# Side-chain preferences of a minibinder against an HD domain-containing protein

The binder covers a mostly helical surface of an HD domain-containing protein from Alphaproteobacteria, where alanines and larger nonpolar side chains lie among charged residues. It is a helical minibinder of 92 residues.

Target sequence: MSEPVINNFEHIVAAVKAFHEHEGSGHDWQHIRRVCATAGRLAREENADLDVVMLIALLHDVDDRKLTGDVNTEKTLPAARRIMTEAGIDAAVIETVLKGIGSIGFHKTLSGNVERSLEAKIVSDADQLDAIGAIGIARTFVYGAFKSRQMFDPDEIPMETFTKEQYAANNGSTVAHFFEKLLKLHTMMHTNAGRREGQTRHNMMVDYLDAFFREVDASEEWKLRLEKYRMPRDEPSYVFEDFSEARSMAI

Starting binder sequence: SNFEKAFAEDGEQAPPEYVKEARAFYKALLEAADEEEDSPELLSMIANSSISILRTMAVALTLMVNHSGGKRRAAYEKYYDMVKAELERKLQ

The two are predicted to dock like this:
């Protein structure tokens, strides 16, 4: 009796995809799609439940207060529950997925000592992985432009340890944001597979910043600051080949 | 596996019927969002859809309600109730 969840999965994916394609330019769907593809690969490497992982990834943001305007939706997850119920997902699976989604929200408070299932850890890692590497670099500069941040201020000193509240108030340049958050994210992965991919993406960001600092003639201080984040390279298992399906799934 | 099938690309194969219906339904919802009267197209879609497609519509409407406010949210909640009523009718 393991087949009913799979049969209803296609209806949820179809509705989520069509919703995002009609609401905007498709940018939100591309993020969801990348997170799902990454989470699927991590799930196979970790021998996790792919159906649970995919439901968590598809539904983790549907009750976010930024979208609903109501902080209670983040706590009670009413849309995620309704979506799965209407799709005919088994009740035990629904509760497992909702617990997983709730545990991912820990980054909304700095005090989040939350027990996570393997599947929730995988989706958390996949979501964080989308913030780093080549996609993360692109997303970070787009966000910086939206916030009217300059790309780089040679005279600034990045604040490399923040509370969540201090981070939200920060007005530093986009390059400073790498030192304040993005260069730390690979250490926050929960799974072995997430840490391996995280290191590959981290190394790419360090190489990017090496080139950036050469092109802008950055001070020796900036180059030394970057050296604190340079990691010894393991023999490469270039995740590029592990993510070739993700590129083909982007459309 | 079925997970990978759910993400299949449309360009190389005709999309499954429920994908086509979800896209058509979302388009109709967006076109009707600011209208004062019920959309005849939406009412026809609800009345004539199979149980499987009505379930997809219920998921779609849950997303639209959750991401809308004011008059749009109220309209989508109304269509959601219509979908649920039709589902119950067809399941009896």
């Amino acid at each position: 009796m393991s087949e009913p969840v799979i049969n209803n999965f296609e209806h949820i994916v179809a509705a989520v995809k069509a919703f995002h394609e009609h609401e905007g330019s498709g940018h939100d769907w591309q993020h969801i799609r990348r997170v799902c593809a990454t989470a699927g690969r991590l799930a196979r490497e970790e021998n996790a439940d792919l159906d649970v992982v995919m439901l968590i990834a598809l539904l983790h943001d549907v009750d976010d207060r930024k979208l609903t305007g109501d902080v209670n939706t983040e706590k009670t997850l009413p849309a995620a529950r309704r979506i799965m119920t209407e799709a005919g997902i088994d009740a035990a699976v629904i509760e497992t997925v909702l617990k997983g989604i709730g545990s991912i929200g820990f980054h909304k408070t700095l005090s989040g000592n939350v027990e996570r299932s393997l599947e929730a850890k995988i989706v958390s890692d996949a979501d964080q992985l989308d913030a780093i590497g080549a996609i993360g670099i692109a997303r970070t500069f787009v966000y910086g432009a939206f916030k009217s941040r300059q790309m780089f201020d040679p005279d600034e000193i990045p604040m490399e340890t923040f509370t969540k509240e201090q981070y939200a108030a920060n007005n530093g340049s986009t390059v400073a944001h790498f030192f304040e958050k993005l260069l730390k994210l690979h250490t926050m992965m929960h799974t072995n597979a997430g840490r391996r991919e995280g290191q590959t993406r981290h190394n790419m960001m360090v190489d990017y910043l090496d080139a950036f600092f050469r092109e802008v003639d950055a001070s020796e201080e900036w180059k030394l600051r970057l050296e604190k984040y340079r990691m010894p390279r393991d023999e490469p298992s270039y995740v590029f080949e592990d993510f070739s399906e993700a590129r083909s799934m982007a459309i | 596996s079925n997970f990978e099938k759910a993400f299949a690309e449309d360009g190389e194969q005709a999309p499954p019927e429920y994908v086509k219906e979800a896209r058509a339904f979302y388009k109709a919802l967006l076109e009707a969002a600011d209208e004062e009267e019920d959309s005849p197209e939406l009412l026809s879609m609800i009345a004539n859809s199979s149980i499987s497609i009505l379930r997809t519509m219920a998921v779609a409407l849950t997303l639209m309600v959750n991401h809308s406010g004011g008059k749009r949210r109220a309209a989508y909640e109304k269509y959601y109730d219509m979908v649920k009523a039709e589902l119950e009718r067809k399941l009896q």

All structures and binding changes are computed, not measured, and reflect how a prediction model rates each interface. Edits are always in the binder, and each mutant is compared with its parent, the best design up to that point.

## Mutant 1

Glu9→Gln, Arg23→Tyr and Asn66→Leu together lower predicted affinity. Gln9 loses a salt bridge to target Arg33. Tyr23 lies against target Ala18 and His22, but trades a salt bridge with target Glu21 for a hydrogen bond. Leu66 still touches target Ala79, but its side chain cannot hydrogen-bond to the backbone of target Val62. The lost polar contacts probably outweigh the added packing, and the parent stays.

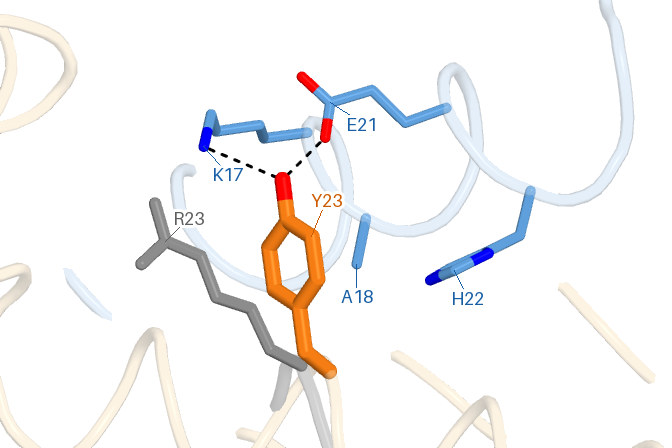
Arg23→Tyr, with the old side chain in gray, the new one in orange, and target Lys17, Ala18, Glu21 and His22 in blue. In every panel, a dashed line is a polar contact in that particular model; the text counts only contacts that most of the models share.

## Mutant 2

With Asn2→Leu, Ser52→Asp and Leu63→Gly, the mutant scores far below the parent and is dropped. No reliable complex is predicted, so only the old contacts offer clues. Asn2 touches target Ile6, Ser52 hydrogen-bonds to target His11, and Leu63 sits among target Ala15, Val16, Phe19 and Ile83. Glycine would vacate that hydrophobic patch and could loosen the binder's fourth helix, although its effect is not isolated.

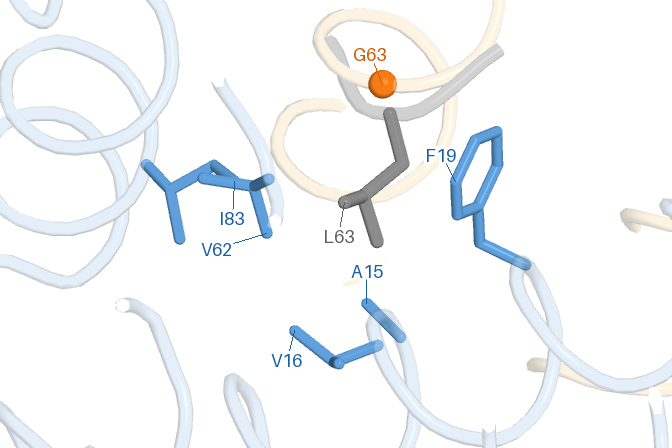
Leu63→Gly beside target Ala15, Val16, Phe19, Val62 and Ile83.

## Mutant 3

Tyr26→Lys with Ala58→Arg is expected to give a much stronger binder. Tyr26 hydrogen-bonds to the target backbone at Ala15, whereas Lys26 does so at target Ala18 and Phe19, still resting against Phe19 and His22. Ala58 merely touches target Glu86, while Arg58 adds a salt bridge and a hydrogen bond to its backbone. The binder's Ala14 and Pro15 also gain contacts. Either long, basic side chain could underlie the improvement, and both are carried forward.

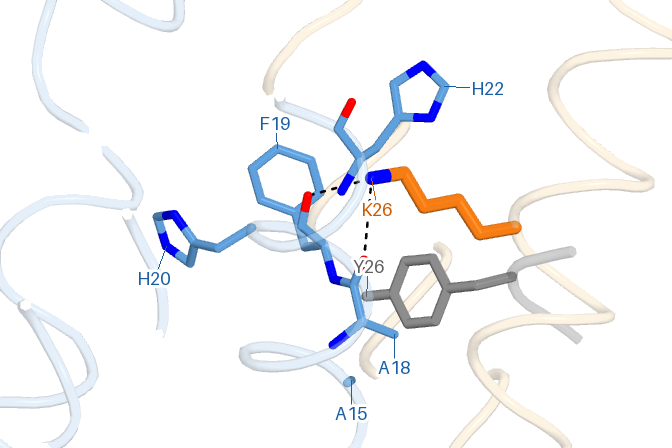
Tyr26→Lys with target Ala15, Ala18, Phe19 and His22.

## Mutant 4

The pair Phe3→Ala and Val59→Ala is predicted to be harmful. Ala3 keeps contact with target Phe9 and Met54 but loses target Leu50. Val59 fits against target Ile12, Ala15 and Ile83, whereas alanine only grazes the latter two. Both edits reduce the nonpolar surface available for burial, a plausible cause of the decline, and neither is kept.

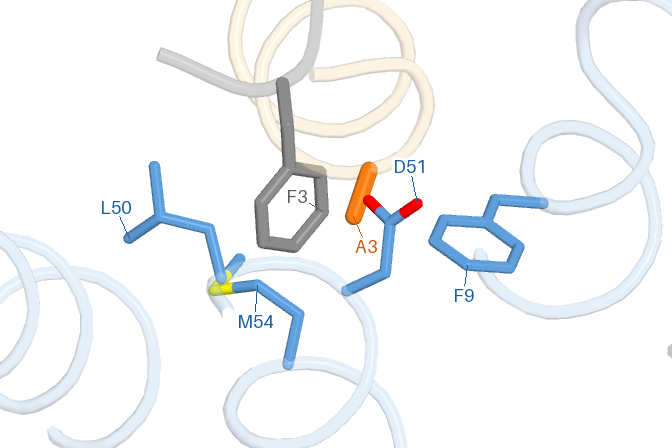
Phe3→Ala near target Phe9, Leu50 and Met54, with the old binder superposed on the new pose.

## Mutant 5

Gln13→Phe, Ser52→Asp and Arg58→Ala yield higher predicted affinity, making this the new parent. In the binder's loop, Gln13 touches target Val13, while Phe13 reaches target Trp29 and Arg33, whose flat groups suit an aromatic ring. Asp52 only brushes target His11, losing a backbone hydrogen bond. Ala58 gives up target Glu86, which pairs with binder Lys84 instead. The new aromatic packing may offset these losses, but the edits are not tested separately.

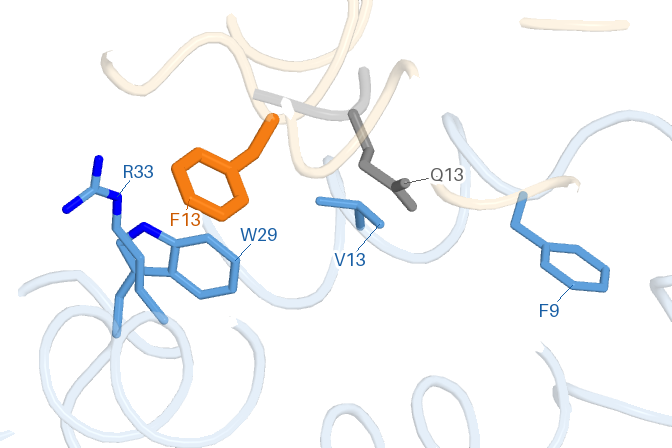
Gln13→Phe with target Phe9, Val13, Trp29 and Arg33.

## Mutant 6

Thr62→Ile and His67→Gln are predicted to be harmless, though without benefit, so the parent stands. Ile62 meets target Ala79, Arg82 and Ile83 just as threonine does, suggesting that the branched shape matters more than the hydroxyl. Gln67 retains target Leu67 but loses target Phe19 and Thr68, with no evident net cost.

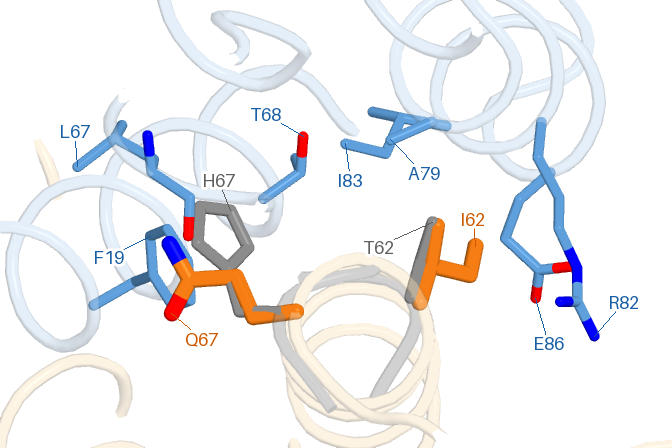
Thr62→Ile and His67→Gln with target Phe19, Leu67, Thr68, Ala79, Arg82 and Ile83.

## Mutant 7

Combining Phe13→Tyr with Leu63→Lys is expected to make a far weaker binder, and the mutant is set aside. The model cannot place it on the target with confidence. Tyrosine adds only a hydroxyl to the ring that meets target Trp29 and Arg33. Lysine brings a charge into the nonpolar patch of target Val16, Phe19 and Val62, and the cost of burying it is the likelier explanation.

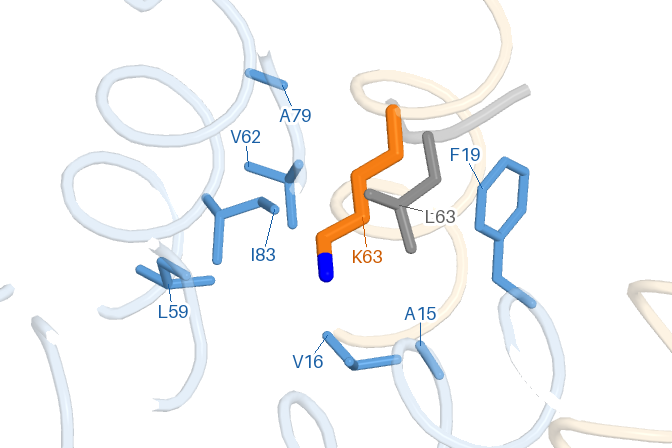
Leu63→Lys, overlaid on the parent's pose, among target Val16, Phe19, Val62 and Ile83.

## Mutant 8

The mutant bearing Phe13→Tyr, Pro15→Asn and Asn66→Ser scores about level with the parent, which is retained. Tyr13 leaves target Trp29 and Arg33 and skims target Val13, while Asn15 has less contact with target Glu10 than proline does. Ser66 loses hydrogen bonds to target Asp63 and the backbone of target Val62. These thinner contacts do not explain the unchanged result. The tolerance of Tyr13 here does point more firmly to Lys63 as the problem in mutant 7.

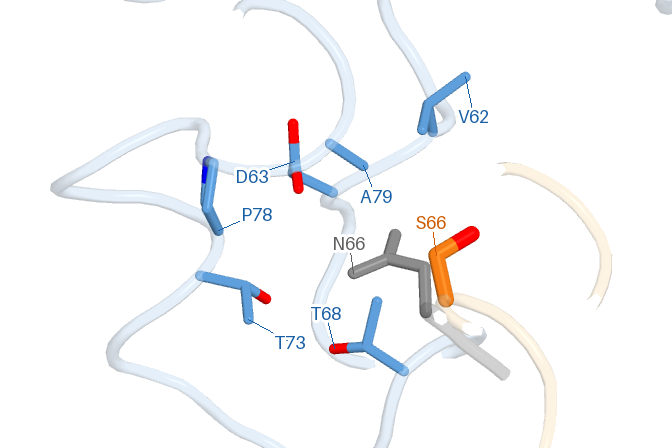
Asn66→Ser near target Val62, Asp63, Thr68 and Ala79.

## Mutant 9

Ala14→Thr, Lys26→Arg and His67→Ser leave predicted affinity about the same and are not adopted. Binder Thr14 keeps contact with target Ala14 but not target Val13. Arg26 exchanges a hydrogen bond to the backbone of target Phe19 for packing against target His22. Ser67 touches target Phe19 alone, losing target Leu67 and Thr68. All three positions seem to allow some variation.

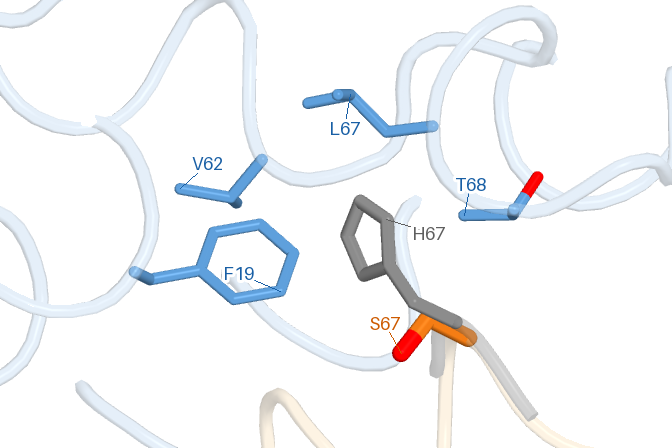
His67→Ser with target Phe19, Val62, Leu67 and Thr68.

## Mutant 10

Together, Thr56→Phe, Leu63→Ile and Glu77→Arg are predicted to be very harmful, and the parent remains. The mutant's binding mode is uncertain, but each edit has a possible cost. Phenylalanine may crowd the space where Thr56 meets target His11 and Ala15. Isoleucine branches closer to the backbone than leucine and may fit target Val16, Phe19 and Val62 poorly. Arg77 replaces the salt-bridge partner of target Arg82 with a like charge.

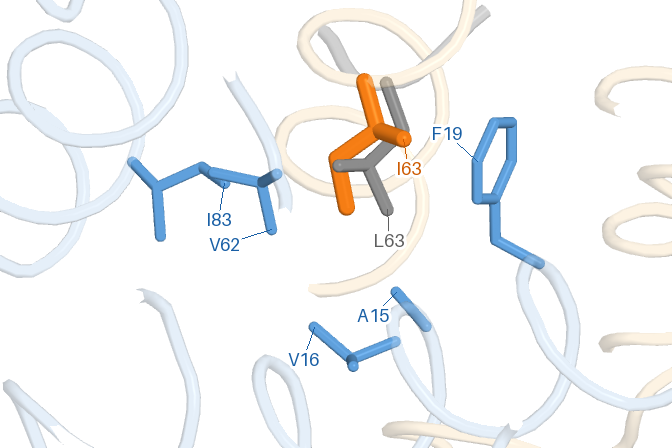
Leu63→Ile, superposed on the parent's pose, with target Val16, Phe19, Val62 and Ile83.

## Mutant 11

With Thr62→Glu and Asn66→Tyr, predicted affinity is far lower, and both edits are discarded. No dependable bound structure emerges. In the parent, Thr62 lies against target Ala79, Arg82 and Ile83, a partly nonpolar site that may disfavor a carboxylate despite the arginine. Tyrosine may also be too bulky to reproduce the hydrogen bonds from Asn66 to target Val62 and Asp63.

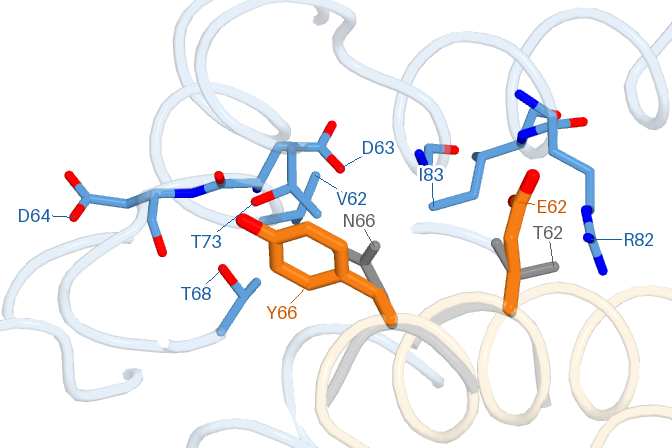
Asn66→Tyr and Thr62→Glu, placed on the parent's pose, with target Val62, Asp63, Ala79, Arg82 and Ile83.

## Mutant 12

Phe13→Glu, Lys26→Ile and Thr62→Asp produce a mutant that scores far below the parent and is not kept. Glu13 loses the packing against target Trp29 and Arg33 and finds no stable partner. Ile26 touches target Ala18, Phe19 and His22 but lacks lysine's hydrogen bond to the backbone. Asp62 gains a salt bridge with target Arg82 while losing target Ala79. The new charge pair apparently cannot make up for the other changes.

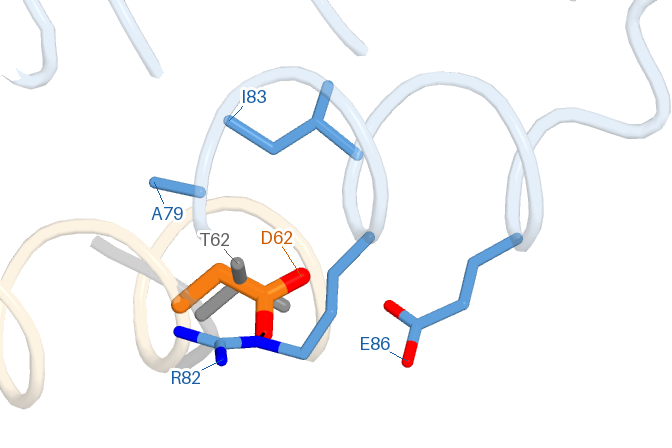
Thr62→Asp beside target Ala79, Arg82, Ile83 and Glu86.

## Mutant 13

Tyr18→Ile, Arg23→Lys and Lys84→Asn are expected to give a much weaker binder, leaving the parent in place. Tyr18 covers target Glu10 and His11, whereas Ile18 contacts target Ala14 instead. The short, neutral Asn84 loses the salt bridge to target Glu86. Because Lys23 preserves the salt bridge to target Glu21, the other two edits are the more probable causes.

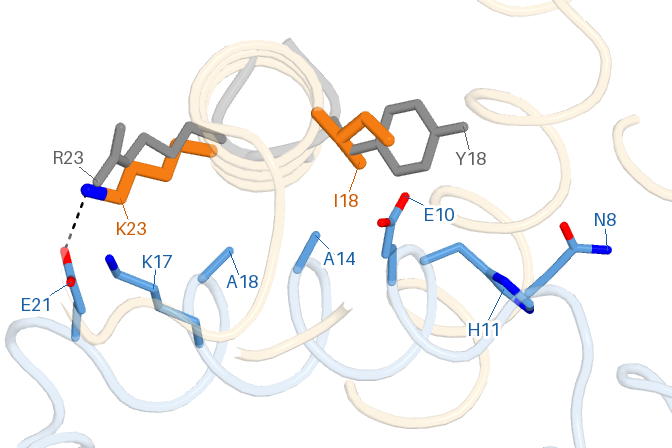
Arg23→Lys and Tyr18→Ile with target Glu10, His11, Ala14, Ala18 and Glu21.

## Mutant 14

Ala14→Val plus Thr56→Gln is predicted to be strongly harmful, and neither edit is retained. The model finds no convincing arrangement for the complex. In the parent, binder Ala14 sits against target Val13 and Ala14, and Thr56 against target His11 and Ala15. Both edits enlarge side chains facing the same target helix and may crowd it. Threonine, similar in size to valine, is tolerated at position 14 in mutant 9, so suspicion leans toward Gln56.

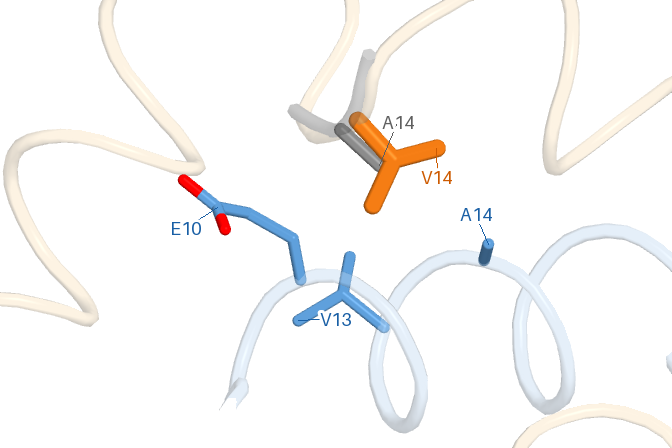
Binder Ala14→Val with target Glu10, Val13 and Ala14.

## Mutant 15

With Phe3→Ala, Glu4→Ser and Ala58→Arg, the mutant scores above the parent and replaces it. Ala3 keeps only target Phe9 from a broad hydrophobic contact, but its neighbors engage more closely. Where Glu4 grazes target Leu50, Ser4 settles against target Leu50, Asp51 and Met54 and hydrogen-bonds to Asp51. Binder Phe7 gains target Leu58, and binder Ala8 gains target Met54. Arg58 restores its salt bridge and backbone hydrogen bond with target Glu86. Since Ala3 also appears in the lower-scoring mutant 4, the accompanying edits probably matter.

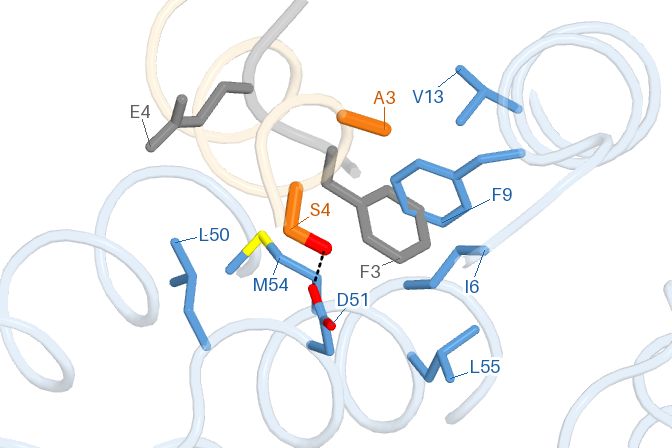
Phe3→Ala and Glu4→Ser with target Phe9, Leu50, Asp51 and Met54.

## Mutant 16

Asp52→Ser, Thr62→Asp and Asn66→Gln give far lower predicted affinity and are rejected. The modelled complex is too uncertain for new contacts to be assigned. The edits put at risk the hydrogen bonds from Asp52 to target His11 and from Asn66 to target Val62 and Asp63. Asp62 again brings an acid toward target Ala79 and Ile83, a plausible liability shared with mutants 11 and 12.

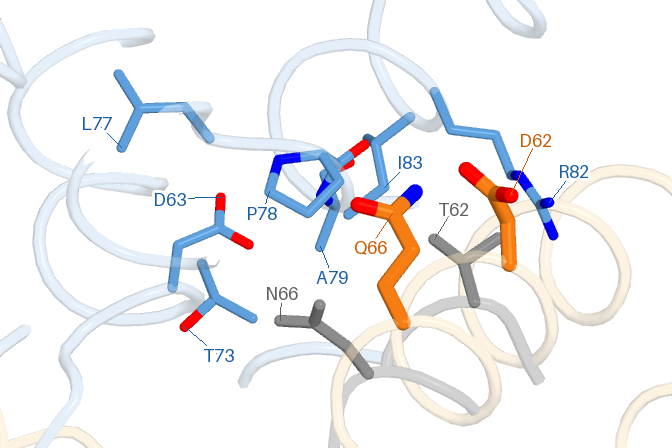
Asn66→Gln and Thr62→Asp, overlaid on the parent's pose, near target Asp63, Ala79, Arg82 and Ile83.

## The resulting design and the target's preferences

Mutant 15 is the best design overall, with predicted affinity far above that of the start. It carries Phe3→Ala, Glu4→Ser, Gln13→Phe, Tyr26→Lys, Ser52→Asp and Ala58→Arg.

Final binder sequence: SNASKAFAEDGEFAPPEYVKEARAFKKALLEAADEEEDSPELLSMIANSSIDILRTMRVALTLMVNHSGGKRRAAYEKYYDMVKAELERKLQ

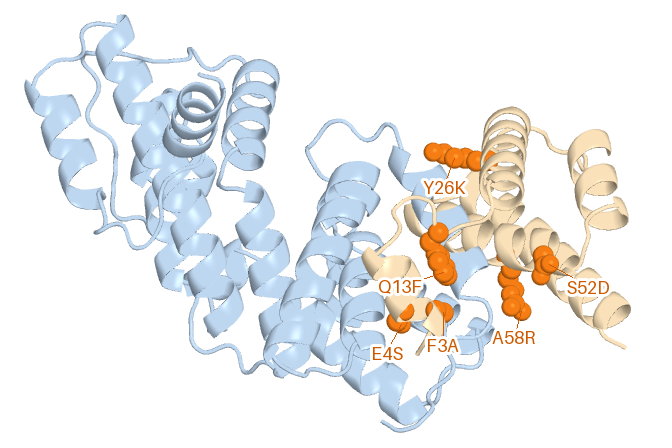
The whole final complex, with the target in pale blue, the binder in pale orange, and side chains that differ from the start as orange spheres.

Because the edits come in groups, preferences at single positions remain inferences. The predictions favor a closely fitted core on the binder's fourth helix: leucine at 63 against target Val16, Phe19, Val62 and Ile83, valine at 59, a compact threonine at 56, and an uncharged, branched threonine or isoleucine at 62. Aromatic rings at binder positions 7, 13 and 18 extend the packing along the target's first helix.

Around this core, the favored design pairs Arg58 and Lys84 with target Glu86, Glu77 with target Arg82, and Arg23 with target Glu21, although mutant 5 improves without Arg58. Lysine or arginine suits binder position 26, and small residues at 3 and 4 score well alongside Arg58. Binder positions 15, 66 and 67 accept some polar replacements.

The predictions argue against replacing binder Leu63, even with isoleucine, placing an acid at 62, or enlarging the side chain at 56. Every mutant containing one of these changes scores far below its parent.